The target is the metal ABC transporter substrate-binding protein from Cellulomonas carbonis, possibly a single domain of it.

Target sequence: MAVDPVTGVLHLTGELDAESGPTLLSDLVRHAVEARDVVVDASGLTFVDHTAVQALLHARRAAEAAGGGLVVVGASDVLTWLAHECGAGDLLGTE

Starting antibody Fv, with each chain numbered sequentially: VH: EVQLVESGGGLVQPGGSLRLSCATSGYTSSSYYIHWMRQAPGKGLEWVAGISTRSGRTSHNQRFMDRFTISVDKSTSTAYMQMNSLRAEDTAVYYCARYGYVKVDGKVVLNEVWGQGTLVTVSS VL: DIQMTQSPSSLSASVGDRVTITCRASQDIIKLVNWYQQKPGKAPKLLIYYTHNLASGVPSRFSGSGSGTDYTLTISSLQPEDFATYYCQQDFSDPWTFGQGTKVEIK

Computed backbone of the complex, before any changes:
Amino acid sequence: MAVDPVTGVLHLTGELDAESGPTLLSDLVRHAVEARDVVVDASGLTFVDHTAVQALLHARRAAEAAGGGLVVVGASDVLTWLAHECGAGDLLGTE
Amino acid sequence: EVQLVESGGGLVQPGGSLRLSCATSGYTSSSYYIHWMRQAPGKGLEWVAGISTRSGRTSHNQRFMDRFTISVDKSTSTAYMQMNSLRAEDTAVYYCARYGYVKVDGKVVLNEVWGQGTLVTVSS
Amino acid sequence: DIQMTQSPSSLSASVGDRVTITCRASQDIIKLVNWYQQKPGKAPKLLIYYTHNLASGVPSRFSGSGSGTDYTLTISSLQPEDFATYYCQQDFSDPWTFGQGTKVEIK
Repeated sequence: MAVDPVTGVLHLTGELDAESGPTLLSDLVRHAVEARDVVVDASGLTFVDHTAVQALLHARRAAEAAGGGLVVVGASDVLTWLAHECGAGDLLGTE
Repeated sequence: EVQLVESGGGLVQPGGSLRLSCATSGYTSSSYYIHWMRQAPGKGLEWVAGISTRSGRTSHNQRFMDRFTISVDKSTSTAYMQMNSLRAEDTAVYYCARYGYVKVDGKVVLNEVWGQGTLVTVSS
Repeated sequence: DIQMTQSPSSLSASVGDRVTITCRASQDIIKLVNWYQQKPGKAPKLLIYYTHNLASGVPSRFSGSGSGTDYTLTISSLQPEDFATYYCQQDFSDPWTFGQGTKVEIK
């Protein structure tokens, strides 16, 4: 995960699954709690599964509990499909 | 200091309805998450539903979705749970809890506060 | 639904004892486990969130660890106020679910 220093956008790269999820989720939650509104760019993710959707949903709950919000942009077709399968289509922004 | 008080419990016949209230006071933050739990007498805890005060977004235990509805009124700092078509197995103490983040010595820490609960008894 | 299975269901301990409670999730929950304490007639109190973080105001004798499906709550030196029932809970996916509880009693 890399934070754009100008825009504050969080750029995700690589795989987001049960193995990588704990570290990424910790980073997402820490940033979401400190920032008011978070944009997560998922365009660099090369692999995702249902764990990815649950991690992002948890991060959004944390962001909202801290007074902000979280949206995901640049989602692949796979991540978009998984989000809708989980009833989480509103996690996705437009880009 | 944040305090939560549940109300609206009582004795009701099967098929009846109740509206539970969760009044919150003493906080200065604008957004938090409210969730409802229940505990049948002598039993463990069961999550019912939650709502974000920021977005109004709800999450539900599908077991209750057709009968229980949650909402929040920000102007009165009160969360609600409307319970319809009540059954004997719904007899429980119902808790609301609020979570949000606070700063303690410069560190951001999760803070969660529960009410003391309101008893719902469903019996014929 | 994700099932959370606690062990043991109850235990007896003395003040000063080290107490360990375990919780197994029916699938990997990526460390999204919380621990609660409940005393008779009282509401539950959050102790630990996200496996190892102490909630506000919780004494440092409480700690948590684990990953994947297996998680642990430890009380390093049991105090009189720690006799209670403890619950693990996952917030990885809806519905959020609790373990059945572990009652810690005076020996």

All structures and outcomes here are computed predictions, not measurements.

## Step 1: heavy-chain Y101V

This replacement shrinks heavy-chain Tyr101 in CDR-H3, which rests against target Val33 and Ala62. The variant underperforms the starting design by a wide margin in silico. No reliable pose emerges, but valine is plausibly too short to cover the nonpolar patch beneath the ring.

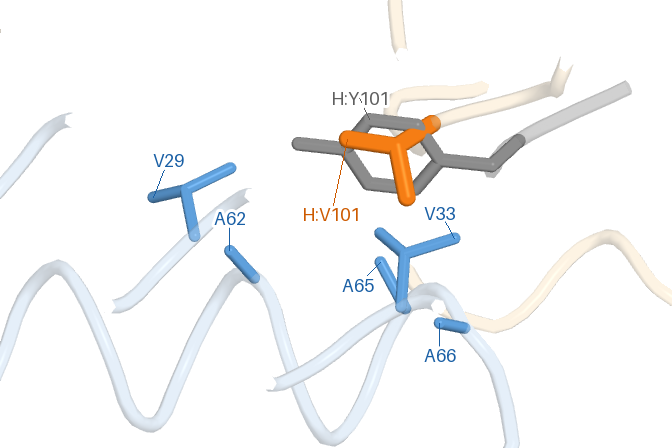
Heavy-chain Y101V near target Val33 and Ala62, with the old side chain gray, the new one orange and target residues blue. Only one of the repeated predictions is pictured each time, with dashes for its possible hydrogen bonds; the text counts only contacts that most of the models share.

## Step 2: heavy-chain Y33N, Y101V and K103R

Y101V returns with replacements of heavy-chain Tyr33, which grazes target Arg61, and Lys103, which has no lasting contact. The modelled interaction is much weaker than the starting design's. The pose is again uncertain; Y101V could account for the loss, and its companions do not rescue it.

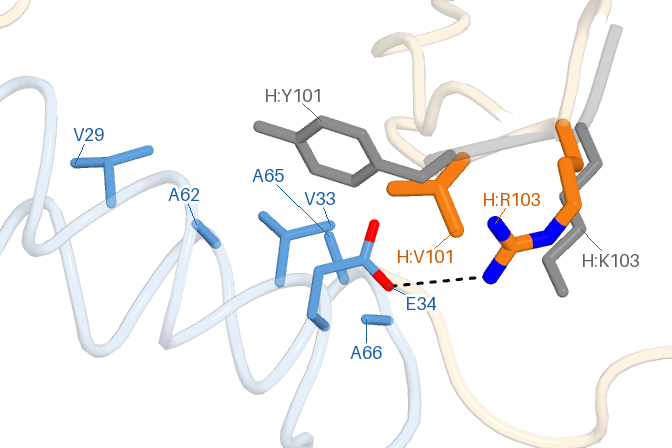
Heavy-chain Y101V and K103R near target Val33, Glu34 and Ala62.

## Step 3: heavy-chain Y101V, light-chain L32V and D91E

Y101V now joins changes to light-chain Leu32, which lies against target Leu25 and His58, and light-chain Asp91, which skims target His58 and Arg61. This set also heavily underperforms in silico, so the start remains the working design. With no dependable pose and Y101V present, the light-chain replacements cannot be judged.

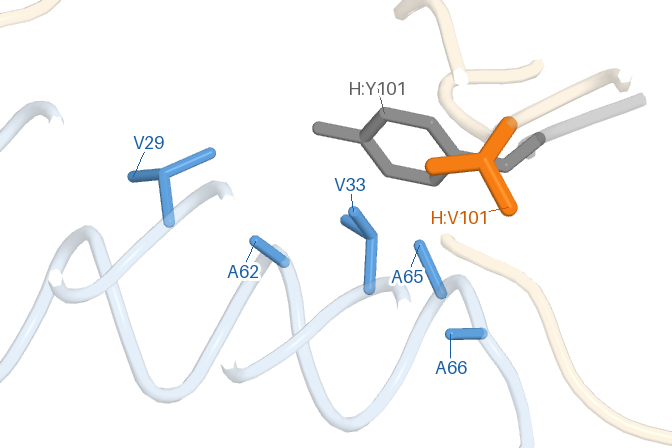
Heavy-chain Y101V beside target Val29, Val33 and Ala62.

## Step 4: heavy-chain Y99E

Heavy-chain Tyr99 in CDR-H3, which contacts target Ala65, becomes glutamate. The modelled interaction gets much stronger, and Y99E enters the working design.

Glu99 keeps the Ala65 contact while lying against target Arg61 and forming a salt bridge with it. Light-chain Asp91 also closes on Arg61, heavy-chain Tyr33 meets target Glu64, and heavy-chain Ser31 hydrogen-bonds to the Glu64 backbone. The likely benefit is a negative partner for the arginine, gained without giving up the existing packing.

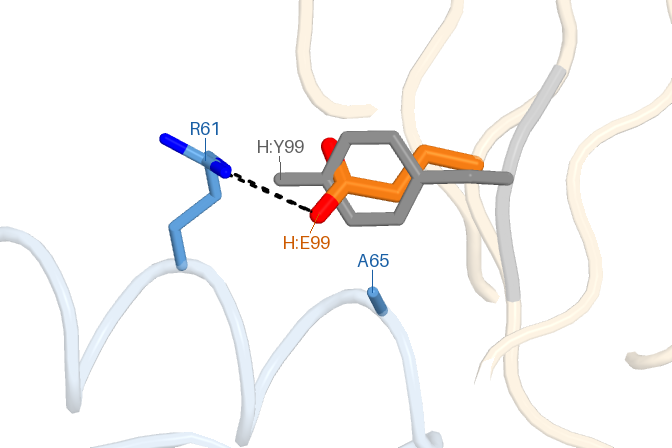
Heavy-chain Y99E with target Arg61 and Ala65.

## Step 5: heavy-chain R57W and V108M, light-chain F92S

Heavy-chain Arg57 in CDR-H2 forms salt bridges with target Glu64 and Asp90. Heavy-chain Val108 touches target Val33, and light-chain Phe92 covers target Thr51 and Gln54. Replacing all three makes the modelled interaction much weaker than the working design's.

Trp57 hydrogen-bonds to Asp90 but cannot form the salt bridges, and Ser92 hardly reaches Gln54. Met108 adds target Glu34, and light-chain Ser93 gains a hydrogen bond to Gln54. Lost charge pairing and aromatic packing probably outweigh these gains, in unknown shares.

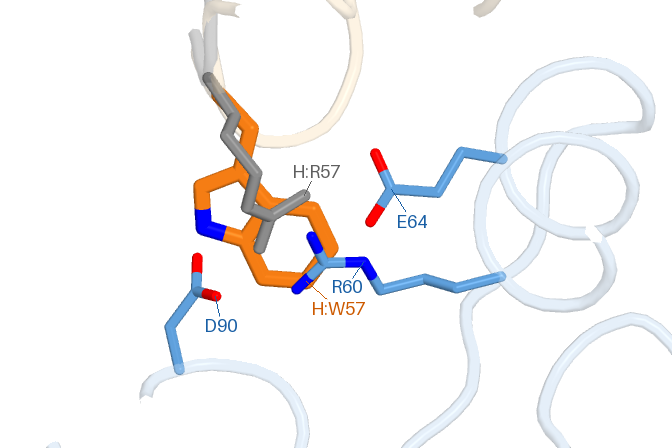
Heavy-chain R57W with target Arg60, Glu64 and Asp90.

## Step 6: heavy-chain Y33P, E99Y and V102E

Heavy-chain Tyr33 in CDR-H1 now contacts target Arg61, Glu64 and Ala65, while heavy-chain Val102 has no steady partner. Both change as Glu99 reverts to tyrosine. In silico, the combination greatly underperforms.

Position 99 loses its salt bridge, and heavy-chain positions 31, 33 and 52 lose their hydrogen bonds to Glu64. Undoing step 4 is a likely cause, although proline may also distort the loop.

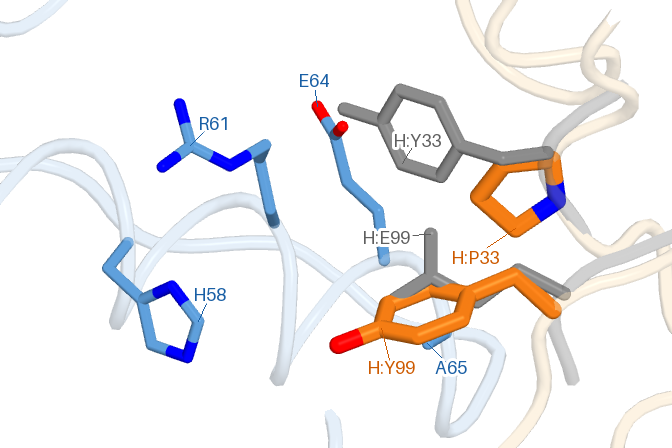
Heavy-chain Y33P and E99Y near target Arg61, Glu64 and Ala65.

## Step 7: heavy-chain R57Y

Heavy-chain Arg57 changes alone. Besides pairing with target Glu64 and Asp90, it lies against the similarly charged target Arg60. The modelled interaction gets weaker with tyrosine, which only brushes Arg60 and Asp90. The salt bridges seem to be worth more than any relief from repulsion.

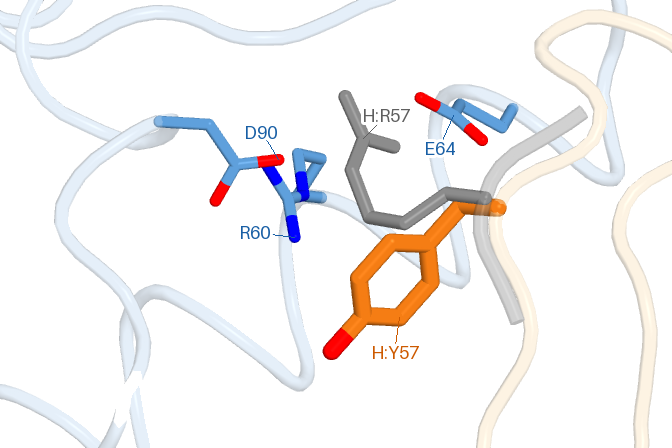
Heavy-chain R57Y among target Arg60, Glu64 and Asp90.

## Step 8: heavy-chain Y33N and K103R, light-chain K31N

Heavy-chain Tyr33 lies across target Arg61, Glu64 and Ala65, heavy-chain Lys103 is unengaged, and light-chain Lys31 touches target Pro22. The variant outperforms the working design in silico, and all three replacements are carried forward.

Asn33 hydrogen-bonds to the Arg61 backbone and retains Ala65, Arg103 forms a salt bridge with target Glu34, and Asn31 stays on Pro22. Heavy-chain Val108 also reaches Glu34, while heavy-chain Ser31 and Arg54 lose hydrogen bonds to the backbones of target Glu64 and Gly68. The new polar contacts may explain the gain, but no single replacement can take the credit. Y33N and K103R also appeared in step 2, so a losing set need not rule out its members.

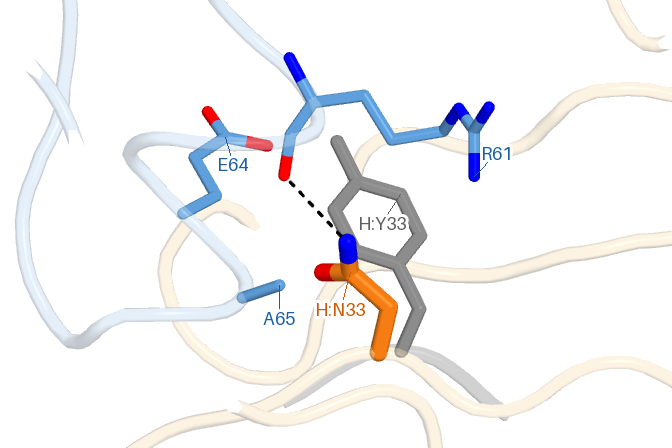
Heavy-chain Y33N with target Arg61, Glu64 and Ala65.

## Step 9: light-chain I30L

Light-chain Ile30 in CDR-L1 nestles among target Ala18, Pro22, Thr51 and Ala55. With its isomer leucine, the design underperforms in silico. Leu30 loses Thr51 and keeps the rest, suggesting that this site responds to side-chain branching as well as hydrophobicity.

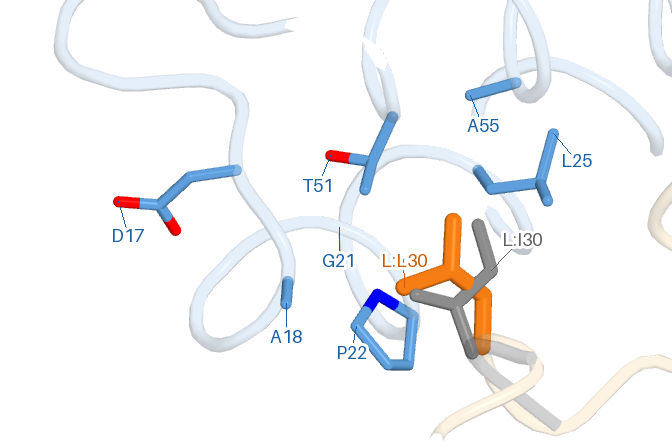
Light-chain I30L among target Ala18, Pro22, Thr51 and Ala55.

## Step 10: heavy-chain G100S

Serine replaces heavy-chain Gly100, which lightly touches target Ala65. The modelled interaction is essentially unchanged, and the working design keeps glycine.

Ser100 is just as peripheral. Heavy-chain Arg54 and Tyr101 gain hydrogen bonds to the target backbone, while heavy-chain Arg103 and Val108 leave target Glu34 and heavy-chain Glu99 loses its packing against target Arg61. These shifts may cancel out.

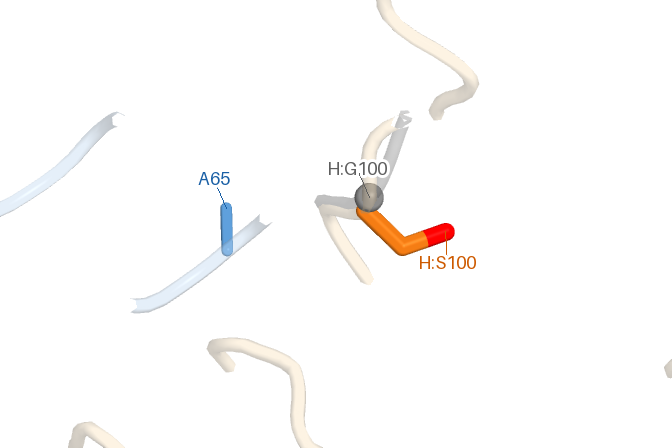
Heavy-chain G100S beside target Ala65.

## Step 11: light-chain I30V, F92W and S93G

Light-chain Ile30 is shortened within its cluster around target Pro22. In CDR-L3, Phe92, on target Thr51 and Gln54, is enlarged, and Ser93, at the edge of Gln54, loses its side chain. A much weaker modelled interaction results.

Val30 holds only Pro22, Trp92 extends to target Ala55, and Gly93 makes no lasting contact. Reduced packing at position 30 is a plausible cause, though a bulkier ring or a more flexible loop could contribute.

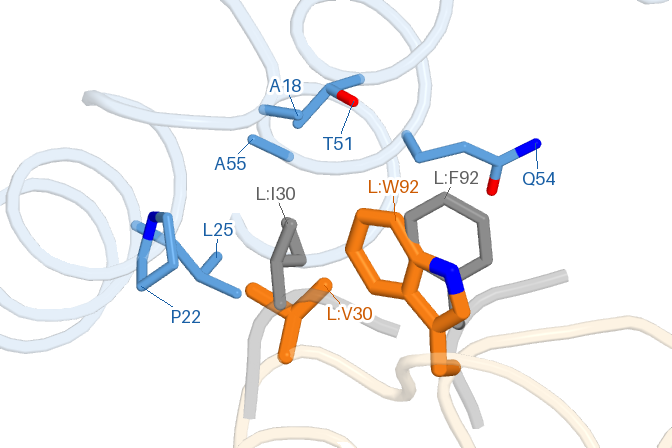
Light-chain I30V and F92W near target Pro22, Thr51, Gln54 and Ala55.

## Step 12: heavy-chain N33G, R54K and R103K

Heavy-chain Asn33 hydrogen-bonds to the backbone of target Arg61, and heavy-chain Arg54 and Arg103 pair with target Asp37 and Glu34, respectively. The triple replacement performs about equally in silico and is not adopted.

Those interactions all disappear, although Lys54 stays against target Glu64, Gly67 and Gly68. Less repulsion from target Arg36 and a restored hydrogen bond from heavy-chain Ser31 to the Glu64 backbone may compensate, or the lost contacts may simply contribute little.

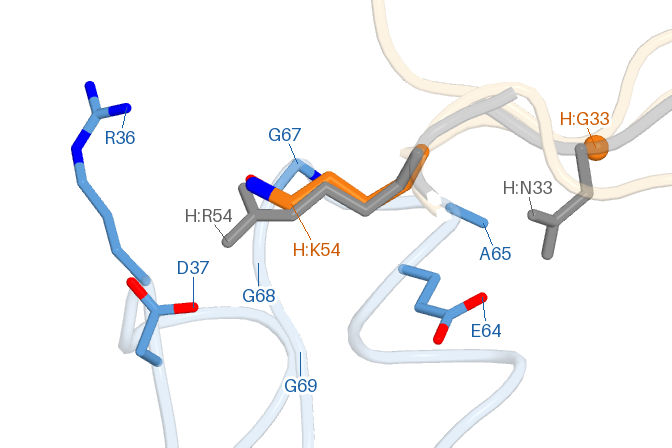
Heavy-chain R54K and N33G near target Arg36, Asp37, Glu64 and Ala65.

## Step 13: heavy-chain S29T and N33S, light-chain L32V

Heavy-chain Ser29 skims target Gly67, heavy-chain Asn33 engages target Arg61 and Ala65, and light-chain Leu32 sits on target Leu25 and His58. Together, the replacements sharply weaken the modelled interaction.

Thr29 has no steady contact, and Ser33 and Val32 scarcely reach the target. Heavy-chain Glu99 loses packing, and light-chain Tyr50 loses its hydrogen bond to the backbone of target Pro22. Since step 12 tolerated the loss of Asn33, suspicion falls on the shorter Val32, though it is not tested alone.

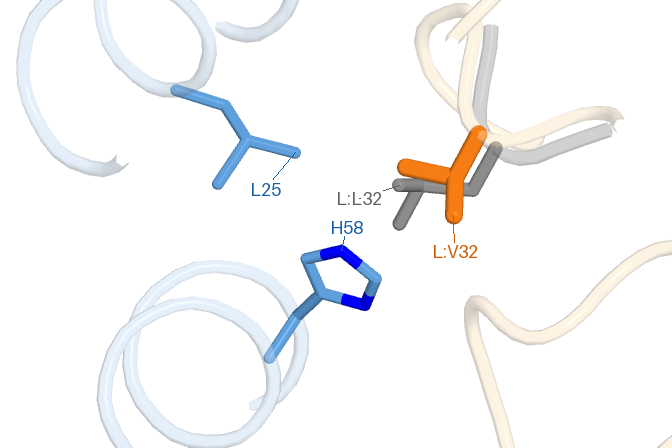
Light-chain L32V with target Leu25 and His58.

## Step 14: heavy-chain R103K, light-chain I30L and S93L

I30L returns with changes to heavy-chain Arg103, the partner of target Glu34, and light-chain Ser93, which grazes target Gln54. The set underperforms in silico.

Lys103 drops the salt bridge, while Leu93 settles against Gln54. This time Leu30 keeps target Thr51 and adds Gly21 but loses Ala55. As in step 9, leucine fails to reproduce isoleucine's fit, which could be enough to explain the outcome.

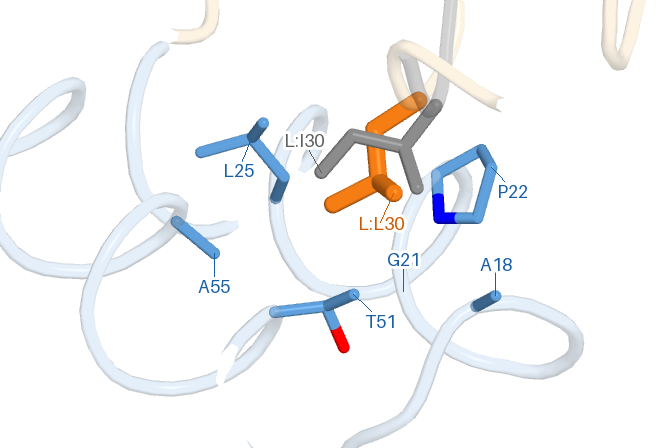
Light-chain I30L near target Gly21, Pro22, Thr51 and Ala55.

## Step 15: heavy-chain S29T

Heavy-chain Ser29, at the fringe of target Gly67, is now replaced alone. The modelled interaction holds level, and serine stays. Thr29 has no persistent contact, so the loss in step 13 probably comes from the other replacements.

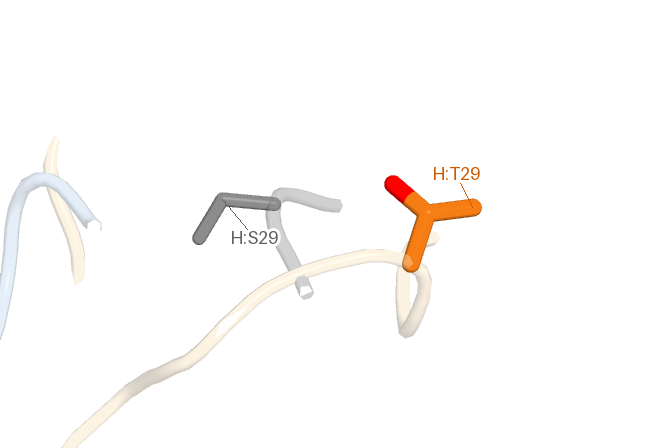
Heavy-chain S29T, with the old binder laid onto the new pose and no target residue close enough to draw.

## Step 16: heavy-chain E99T, light-chain F92L and S93P

These replacements remove heavy-chain Glu99's charge beside target Arg61, take light-chain Phe92's ring off target Thr51 and Gln54, and put proline at the lightly engaged light-chain Ser93. The variant underperforms severely in silico. No trustworthy pose is available to explain why; the missing charge, smaller side chain and constrained backbone are all candidates.

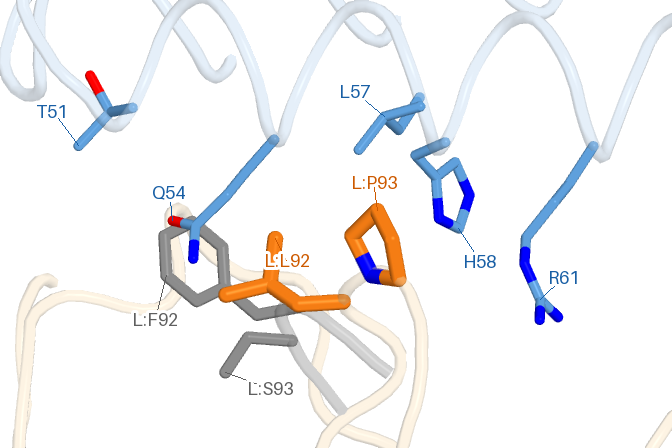
Light-chain F92L and S93P near target Thr51, Gln54 and His58.

## Step 17: heavy-chain Y101P

Proline replaces heavy-chain Tyr101, which now spans target Val33, Ala62, Ala65 and Ala66. The modelled interaction becomes weaker.

Pro101 retains only Ala66, and heavy-chain Arg103 loses its salt bridge. Heavy-chain Leu110 moves onto Val33 and Ala62, perhaps cushioning the loss. As with valine, a small side chain seems unable to stand in for the broad ring.

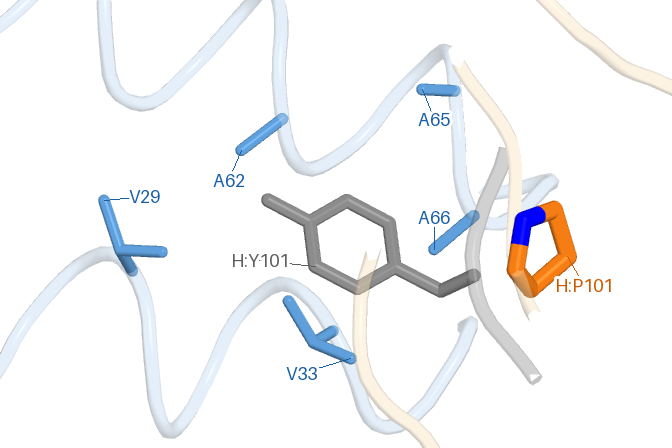
Heavy-chain Y101P with target Val33, Ala62, Ala65 and Ala66.

## Step 18: heavy-chain Y32W

Heavy-chain Tyr32 in CDR-H1 makes only glancing contact with target Glu64 and Ala65. Tryptophan roughly matches it in silico and is not kept. The larger ring is equally marginal, which probably explains the lack of effect.

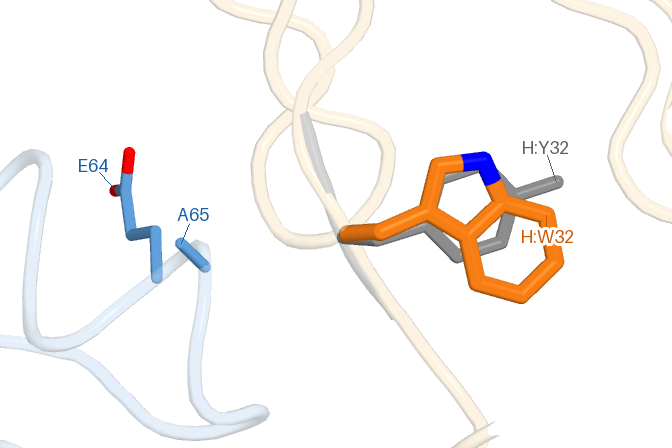
Heavy-chain Y32W beside target Glu64 and Ala65.

## The final design and what the target wants

The best design overall comes from step 8 and carries heavy-chain Y33N, Y99E and K103R with light-chain K31N. It far outperforms the start in silico, and its interface is predicted with confidence.

Final sequence: VH: EVQLVESGGGLVQPGGSLRLSCATSGYTSSSYNIHWMRQAPGKGLEWVAGISTRSGRTSHNQRFMDRFTISVDKSTSTAYMQMNSLRAEDTAVYYCAREGYVRVDGKVVLNEVWGQGTLVTVSS VL: DIQMTQSPSSLSASVGDRVTITCRASQDIINLVNWYQQKPGKAPKLLIYYTHNLASGVPSRFSGSGSGTDYTLTISSLQPEDFATYYCQQDFSDPWTFGQGTKVEIK

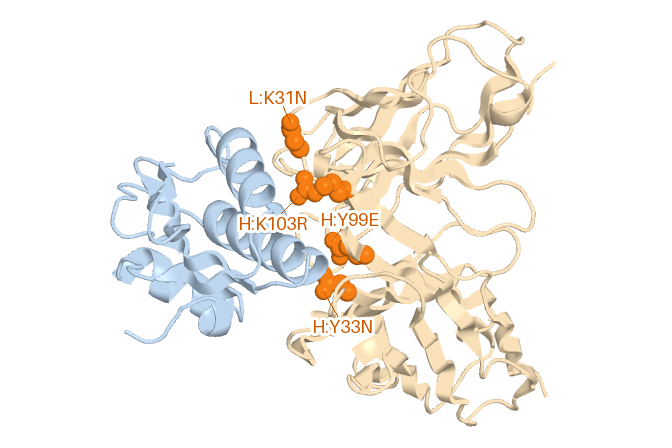
The final complex, with the target pale blue, the binder pale orange and side chains that differ from the start as orange spheres.

The predictions favor complementary charges along the target helix bearing Arg61 and Glu64. Glutamate at heavy-chain 99 is the clearest gain, joining light-chain Asp91 and Trp96 around Arg61. Arginine is preferred at heavy-chain 57 for target Glu64 and Asp90, despite nearby Arg60. Heavy-chain Ser52 and Ser55 also hydrogen-bond to Glu64, though neither is tested.

For packing, they favor a broad aromatic at heavy-chain 101 over target Val33 and Ala62, and isoleucine at light-chain 30 between target Pro22 and Thr51. Light-chain Leu32 and Phe92 also look worth keeping, on the less direct evidence of combined replacements. The asparagines at heavy-chain 33 and light-chain 31 and the arginine at heavy-chain 103 are supported only as a group.

Heavy-chain 29, 32 and 100 tolerate the replacements tried but show no predicted gain. The predictions argue against shrinking the packing residues, exchanging the charges at heavy-chain 57 and 99 for aromatics, and treating leucine as interchangeable with isoleucine at light-chain 30.